Designing a minibinder against a basic surface of a Psychrobacter frigidicola phosphatase

A protein surface rich in arginine and lysine poses an awkward chemical problem. Its side chains are long, flexible and well solvated, so a binder must repay the cost of ordering them and displacing their water. The site studied here, on a serine/threonine protein phosphatase from Psychrobacter frigidicola, was such a surface. All structures were computed, and every statement about binding is a prediction from a modelled interface rather than a measurement.

Target sequence: MTKDTKLATETATQFTAEQVDVEQIDSDNGIDLAAILKPYHRPDDNNIVSGALDEGKVAALALAGVEVVINLQPDSELDFDEATAVKQAGMQYEQLPIAGADDLKQINMLAFDSLLRQYHGKKIAMHCKSGSRVGAAMALRAGWLRGRKMETAMERGHRYGLTEMFEQEVHNRLLVPR

Starting 72-residue minibinder: NPVIYSEKEARNYLEGYQQNVEILAAEGVDVTELVDAYEKVKEAFMNGDLGKELDRHIERFGDVLEEILDSR

Predicted structure:
Amino acid sequence: MTKDTKLATETATQFTAEQVDVEQIDSDNGIDLAAILKPYHRPDDNNIVSGALDEGKVAALALAGVEVVINLQPDSELDFDEATAVKQAGMQYEQLPIAGADDLKQINMLAFDSLLRQYHGKKIAMHCKSGSRVGAAMALRAGWLRGRKMETAMERGHRYGLTEMFEQEVHNRLLVPR
Amino acid sequence: NPVIYSEKEARNYLEGYQQNVEILAAEGVDVTELVDAYEKVKEAFMNGDLGKELDRHIERFGDVLEEILDSR
């Protein structure tokens, strides 16, 4: 068997697997969260970030083995009883309202950090309407509370859903001591 | 030796790092390594370094701090 034959075989195997993340779906109990959640960010095996939930998505999170749902939407943005749906599905539910940029402040980031530390090691789904507030909170947590420099904090924010919507606001806040 | 940080940015990092050290020390955490990392950032800043050397020390401070917080 030549090197060219072995390389071609390995390349074909990689192409066969590249459309679907079978390992991630297996770790989610056969639930394809990437197809269900919109938008969807998966920074690691234990952290899922998405946009707004509905009852079907709550059920999918529970089937995927999620243990905690952290909702950054205020009640005024919700169109179903999310707290009841999450609890009835057997998950813990936490709500920390971040309505917009004015709520991206140190007291709320301390509360957010406290929730993440409380549930350290758990499989967590975090969400807001589009996921961007979760990403903003993660970036500010990294820079303000975990000592990370701007580049590192912003990169972490992007992995957790930070978009152009809040990118400049987060950058500006990280430049100012708080 | 390109400049990476403004004076304001560097000062903001130093102030925040001092607060991190003070809070953890008050909670009884062993902050020996964190204080050393803080003093390296401060020394680079006081020497007028706003480039790669300051950046390296800032990165190290973040690494040490995050390791402490993750071990709690």

The binder faced the target with helices 1 and 3, chiefly around the target loop running from Arg146 to Lys149. Each candidate was made from the current lead, initially the starting design, and compared with it. Residues numbered up to 72 below belong to the binder, and those above 100 to the target.

1. Asp55 was mutated to Glu and Asp63 to His, in helix 3, where they had formed salt bridges with the target's Lys149 and Arg148, respectively. The variant showed poorer predicted binding and was set aside. It could not be placed reliably on the target. Histidine's lack of negative charge was a plausible cause, although glutamate's extra length may also have mattered.

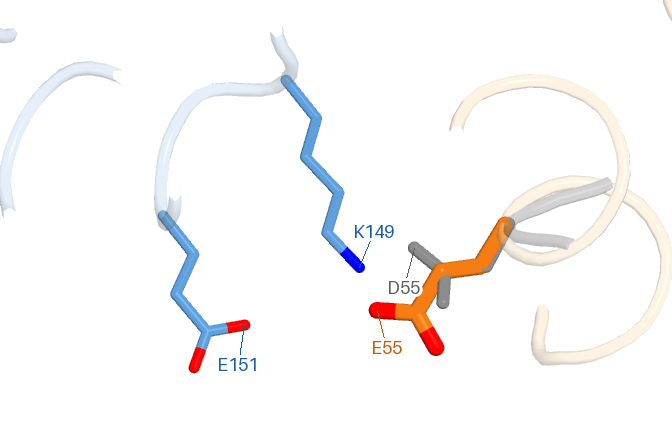
Asp55 to Glu, overlaid on the earlier pose near Lys149 and Glu151, with the old side chain gray, the new one orange and target residues blue. Throughout, dashed lines are the polar contacts of just the one model drawn; the text goes by what most predictions agree on, which may be fewer bonds.

2. Lys42 to Arg, in helix 2, was paired with Gly62 to Leu, in helix 3. Lys42 had no lasting target contact, while Gly62 grazed the target's Arg146, Gly147 and Arg148. The predicted effect on binding was a reduction, and the lead stood. No dependable pose emerged, perhaps because leucine crowded the loop.

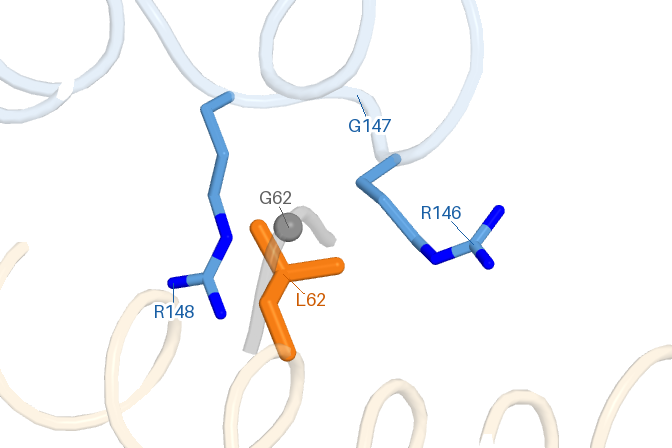
Gly62 to Leu beside the target's Arg146, Gly147 and Arg148.

3. Gly62, beside that same loop, became Glu, and the terminal Arg72, which lay near the target's like-charged Arg117, became Gln. Predicted affinity decreased sharply, and neither mutation was kept. The binding geometry was uncertain. Glutamate suited the loop in charge, but may have been too large for the space.

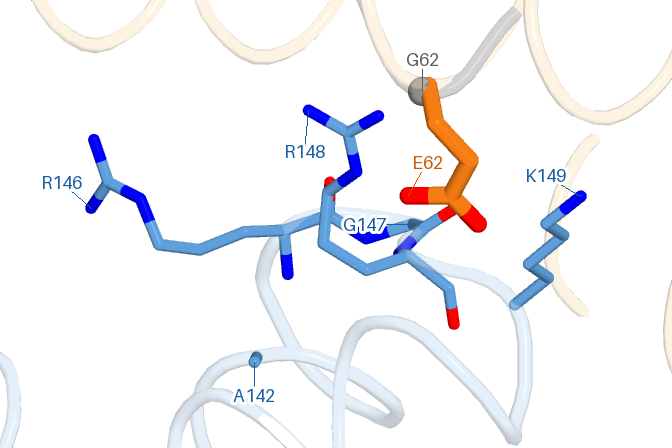
Gly62 to Glu, overlaid on the earlier pose near the target's Ala142 and Arg146 to Lys149.

4. Glu9 to Leu, in helix 1, accompanied Glu59 to Phe, in helix 3. Glu9 made no persistent contact, whereas Glu59 paired with the target's Lys149. The variant showed much poorer predicted binding and was discarded. Its pose was unresolved, but neither replacement could form a salt bridge, and the binder had become less complementary in charge.

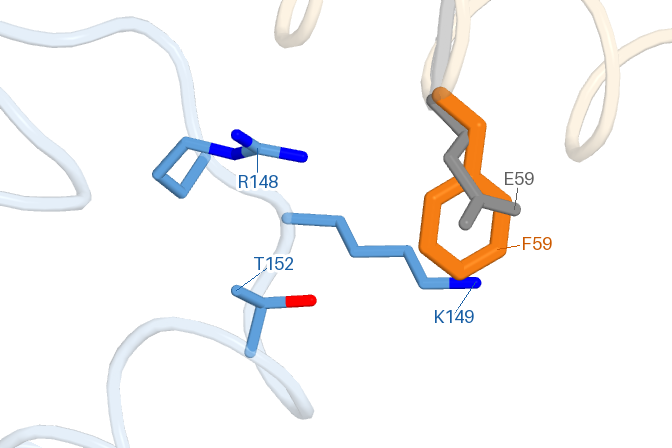
Glu59 to Phe, overlaid on the earlier pose near the target's Arg148, Lys149 and Thr152.

5. Asn12, which rested against the target's Pro177 from helix 1, was mutated to Leu, and Asp63, the partner of Arg148, to Trp. The computed effect on binding was a large reduction, leaving the lead unchanged. No reliable complex was obtained. As in candidate 1, the carboxylate at position 63 had been removed, a possible common cause.

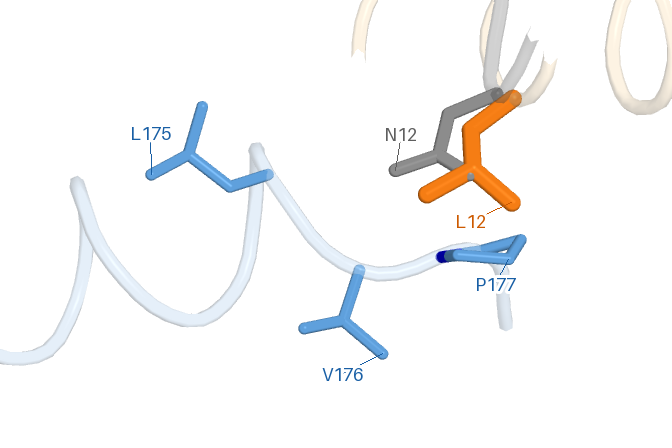
Asn12 to Leu, overlaid on the earlier pose near the target's Leu175, Val176 and Pro177.

6. Lys42 to Arg, away from the interface, was combined with Arg72 to Gln, at the position near the target's Arg117. Predicted affinity increased greatly, and this candidate became the current lead. Arg42 made no lasting contact, Gln72 only brushed Arg117, and Asp55 now packed against Lys149. Relief of charge repulsion at position 72 was the likeliest explanation, though neither mutation was tested alone. Their appearance in candidates 2 and 3 suggested that the position 62 substitutions had caused those losses.

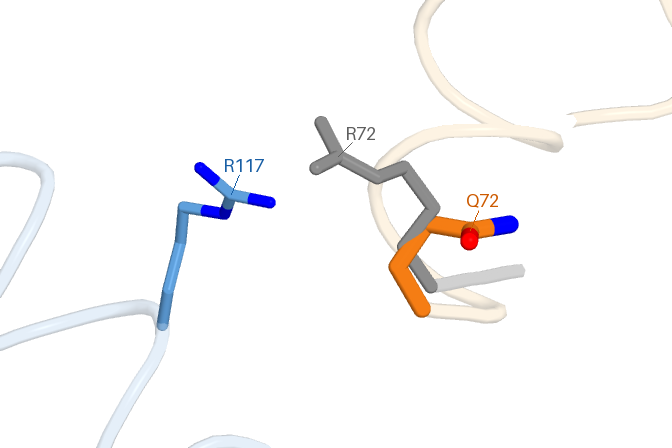
Arg72 to Gln beside the target's Arg117.

7. Glu66 was mutated to Val and Gln72 to Asn. From helix 3, Glu66 had lain against the target's Arg146 and Arg148 and formed salt bridges with them and Arg156; Gln72 had only slight contact with Arg117. The variant showed far poorer predicted binding and was dropped. No trustworthy pose was found, probably because valine could not balance the arginine cluster.

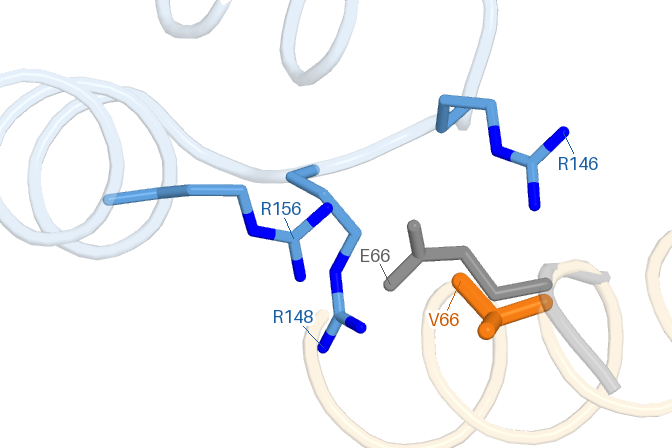
Glu66 to Val, overlaid on the earlier pose near the target's Arg146, Arg148 and Arg156.

8. Glu66, amid that cluster, became Asp, and Leu69, which lay against the target's Arg146 a turn further along, became Met. The predicted effect on binding was a reduction, so the lead was retained. Asp66 preserved the salt bridges but not the packing, and Asp55 no longer packed against Lys149. Met69 still met Arg146 and hydrogen-bonded through its backbone to Arg117, while Asp70 gained a salt bridge with Arg141. The added polar contacts apparently did not make up for the looser fit.

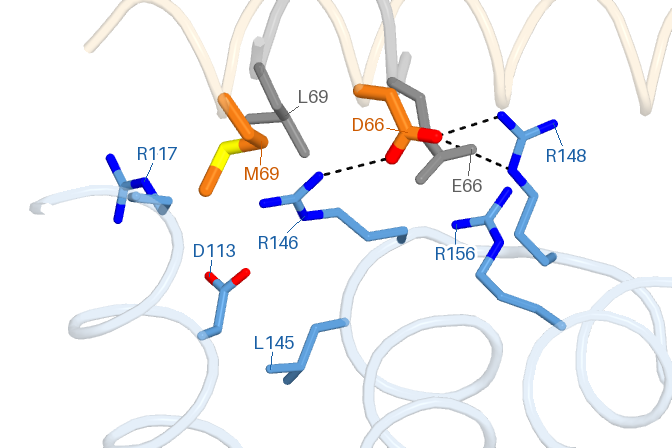
Glu66 to Asp and Leu69 to Met among the target's Asp113, Arg117, Leu145, Arg146, Arg148 and Arg156.

9. Asn12 to Ser shortened the side chain touching the target's Pro177, and Asp55 to Ile replaced one that both packed and paired with Lys149. Predicted affinity decreased steeply, and the pair was not adopted. The model did not settle on a pose. Isoleucine might retain nonpolar contact with lysine but could not pair with its charge, and serine may have fallen short of the proline.

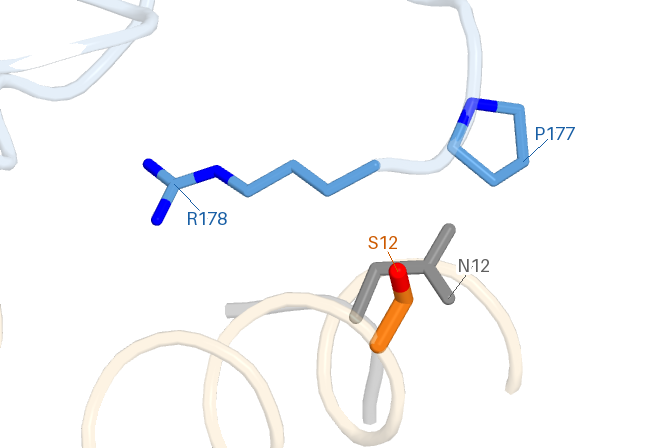
Asn12 to Ser, overlaid on the earlier pose near the target's Pro177 and Arg178.

10. Asn12, beside Pro177, was mutated to Leu, and Tyr13 to Met. The tyrosine had lain against the target's Lys149 and hydrogen-bonded to the backbone of Met150. The variant showed much weaker predicted binding and was rejected. Its placement was uncertain, but methionine offered neither a flat ring nor a hydroxyl, which could account for the loss.

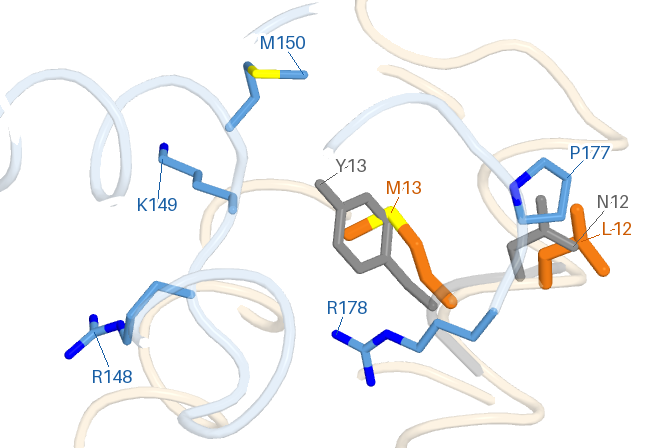
Tyr13 to Met and Asn12 to Leu, overlaid on the earlier pose near the target's Arg148, Lys149, Met150, Pro177 and Arg178.

11. Tyr5, in the binder's N-terminal loop and just touching the target's Lys149, became Phe; Gly62, facing Arg146 to Arg148, became Asp. The computed effect on binding was a large reduction, and the lead stood. No reliable pose emerged. Aspartate, like leucine and glutamate, may have overfilled position 62, although the lost tyrosine hydroxyl could have contributed.

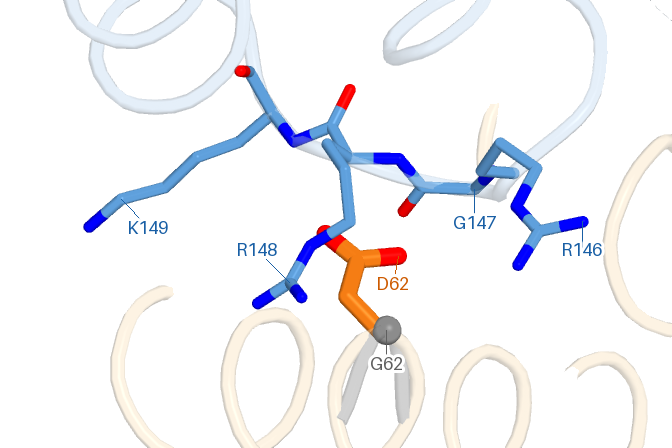
Gly62 to Asp, overlaid on the earlier pose near the target's Arg146 to Lys149.

12. Glu39 to Asn, in helix 2, and Phe61 to Tyr, in helix 3, altered residues with no stable target contact. Predicted affinity decreased, and neither was kept. The replacements also stayed clear of the target. Glu59 gained a salt bridge with Lys149, but Tyr17 lost its hold on Gly147 and Asp55 its packing against Lys149. The effect was presumably indirect, and the contacts did not reveal its origin.

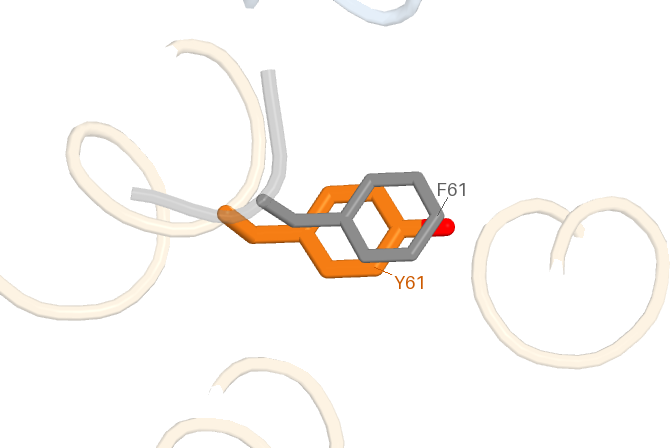
Phe61 to Tyr, with no target residue close enough to be drawn.

13. Glu59 was mutated to Asp and Gly62 to Ala. In the current lead, Glu59 formed a salt bridge and a backbone hydrogen bond with the target's Arg148 and a hydrogen bond with Thr152; Gly62 skimmed the loop. The variant showed better predicted binding and became the current lead. Asp59 instead packed and paired with Lys149, and Ala62 nestled against Gly147 and Arg148, though Glu66 ceased to pack against Arg148. A methyl group probably filled a shallow gap and favored the helix, but the two contributions were not separated.

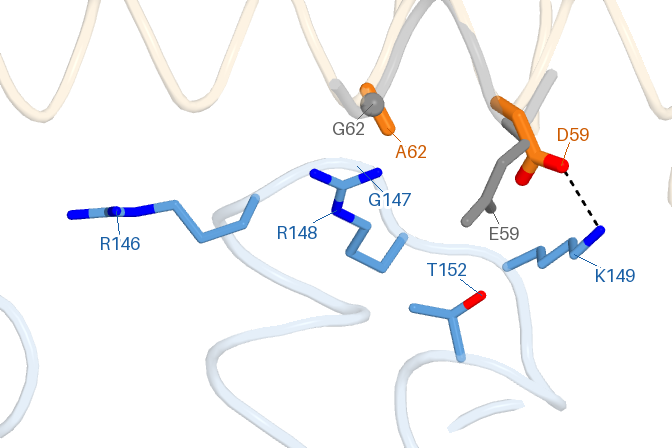
Glu59 to Asp and Gly62 to Ala beside the target's Arg146 to Lys149 and Thr152.

14. Asn20 to Thr, in helix 1, changed a residue hydrogen-bonded to the target's Arg178, while Ala62 to Gly removed the methyl lying against Gly147 and Arg148. The predicted effect on binding was a large reduction, so Asn20 and Ala62 were retained. Thr20 made no lasting contact and Gly62 only grazed the loop, although Glu66 again packed against Arg148. Both lost interactions may have contributed.

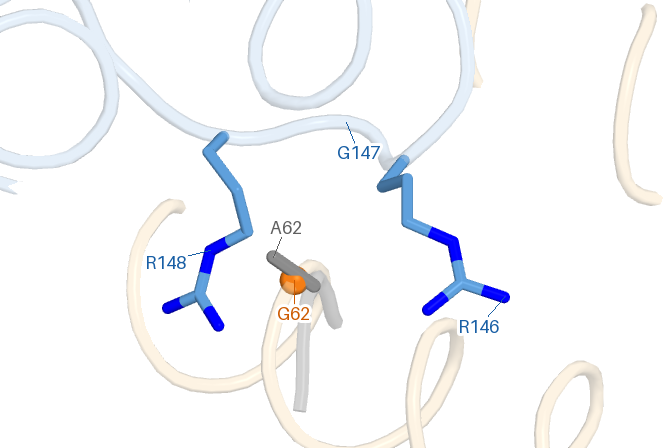
Ala62 to Gly beside the target's Arg146, Gly147 and Arg148.

15. Ala62, against the target's Gly147 and Arg148, became Leu, and Leu65, against Arg146 in the next helical turn, became Ile. Predicted affinity decreased greatly, and the candidate was discarded. It had no dependable pose. Crowding at position 62 again seemed likely, and isoleucine's branching near the backbone may also have disturbed the helix.

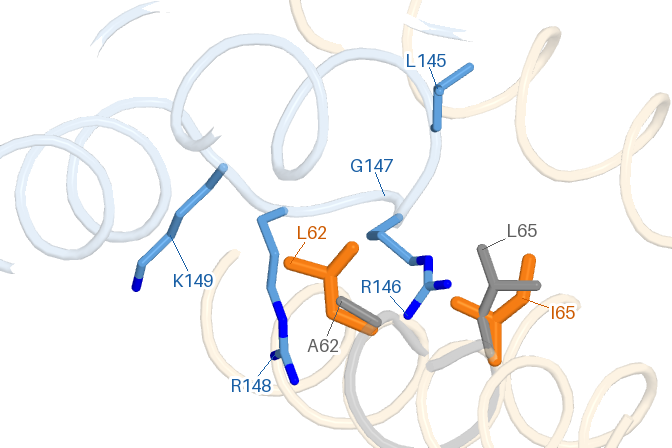
Ala62 to Leu and Leu65 to Ile, overlaid on the earlier pose near the target's Leu145 to Lys149.

16. Tyr17 was mutated to Met and Asp70 to Arg. From helix 1, Tyr17 had lain against the target's Gly147 and hydrogen-bonded to its backbone; from helix 3, Asp70 had touched His120 and paired with Arg146. The variant showed far poorer predicted binding and was set aside. The binder adopted a different pose, with Met17 lacking stable contact and Arg70 against Ile107. Repulsion from Arg146 and loss of the tyrosine anchor probably disfavored the original arrangement.

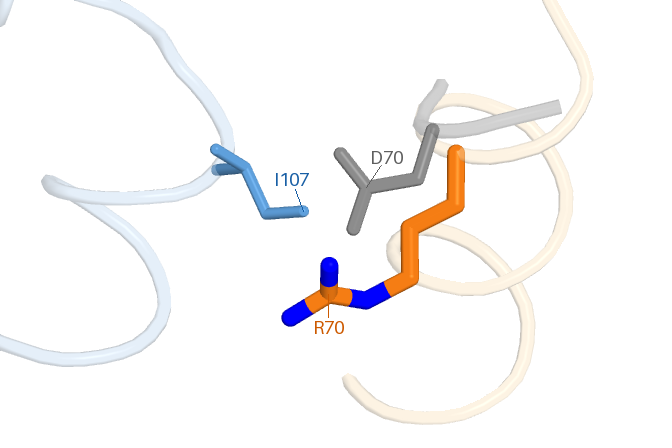
Asp70 to Arg near the target's Ile107, with the old binder overlaid on the new pose.

17. Tyr5 to Asp and Gly16 to Glu, the latter in helix 1, changed residues that lightly touched the target's Lys149 and Arg178, respectively. The computed effect on binding was a large reduction, and the lead stood. Neither acid found a stable partner. The pose shifted, Asn12 and Tyr13 lost their packing, Tyr17 lost its hydrogen bond, and Asp70 approached the target's like-charged Asp113. The substitutions apparently unseated helix 1 despite their complementary charge.

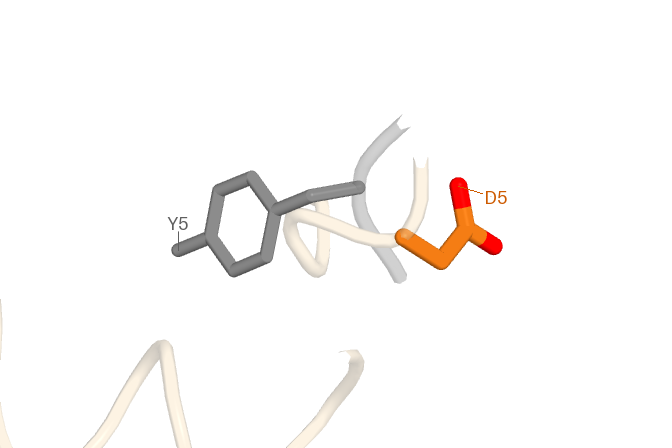
Tyr5 to Asp, with the old binder overlaid on the new pose and no target residue close enough to be drawn.

Candidate 13 was the best design overall, carrying Lys42 to Arg, Glu59 to Asp, Gly62 to Ala and Arg72 to Gln. Its interface was modelled with confidence, and its predicted binding was far better than that of the starting design.

Final sequence: NPVIYSEKEARNYLEGYQQNVEILAAEGVDVTELVDAYEKVREAFMNGDLGKELDRHIDRFADVLEEILDSQ

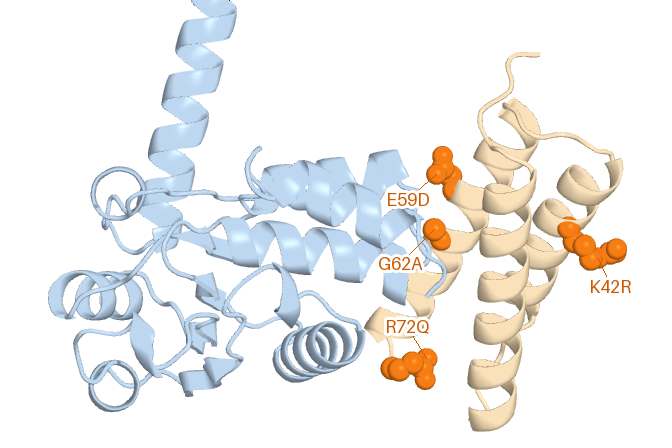
The final complex, with the target pale blue, the binder pale orange and side chains differing from the start shown as orange spheres.

Because mutations were made in pairs, preferences at single positions remained inferences. The predictions favored an acidic face on helix 3: Asp55 and Asp59 against the target's Lys149, Asp63 against Arg148, Glu66 reaching Arg146, Arg148 and Arg156, and Asp70 against Arg146 and His120. Between these acids they favored close nonpolar contact, with Leu65 and Leu69 along Arg146 and a side chain as small as alanine at position 62. On helix 1 they favored Tyr13 and Tyr17, combining ring packing with hydrogen bonds to the backbones of Met150 and Gly147, flanked by Asn12 at Pro177 and Asn20 at Arg178. They disfavored positive charge at positions 70 and 72, loss of the paired carboxylates or the tyrosine anchors, larger side chains at position 62, and acids added without the room or geometry to reach a partner.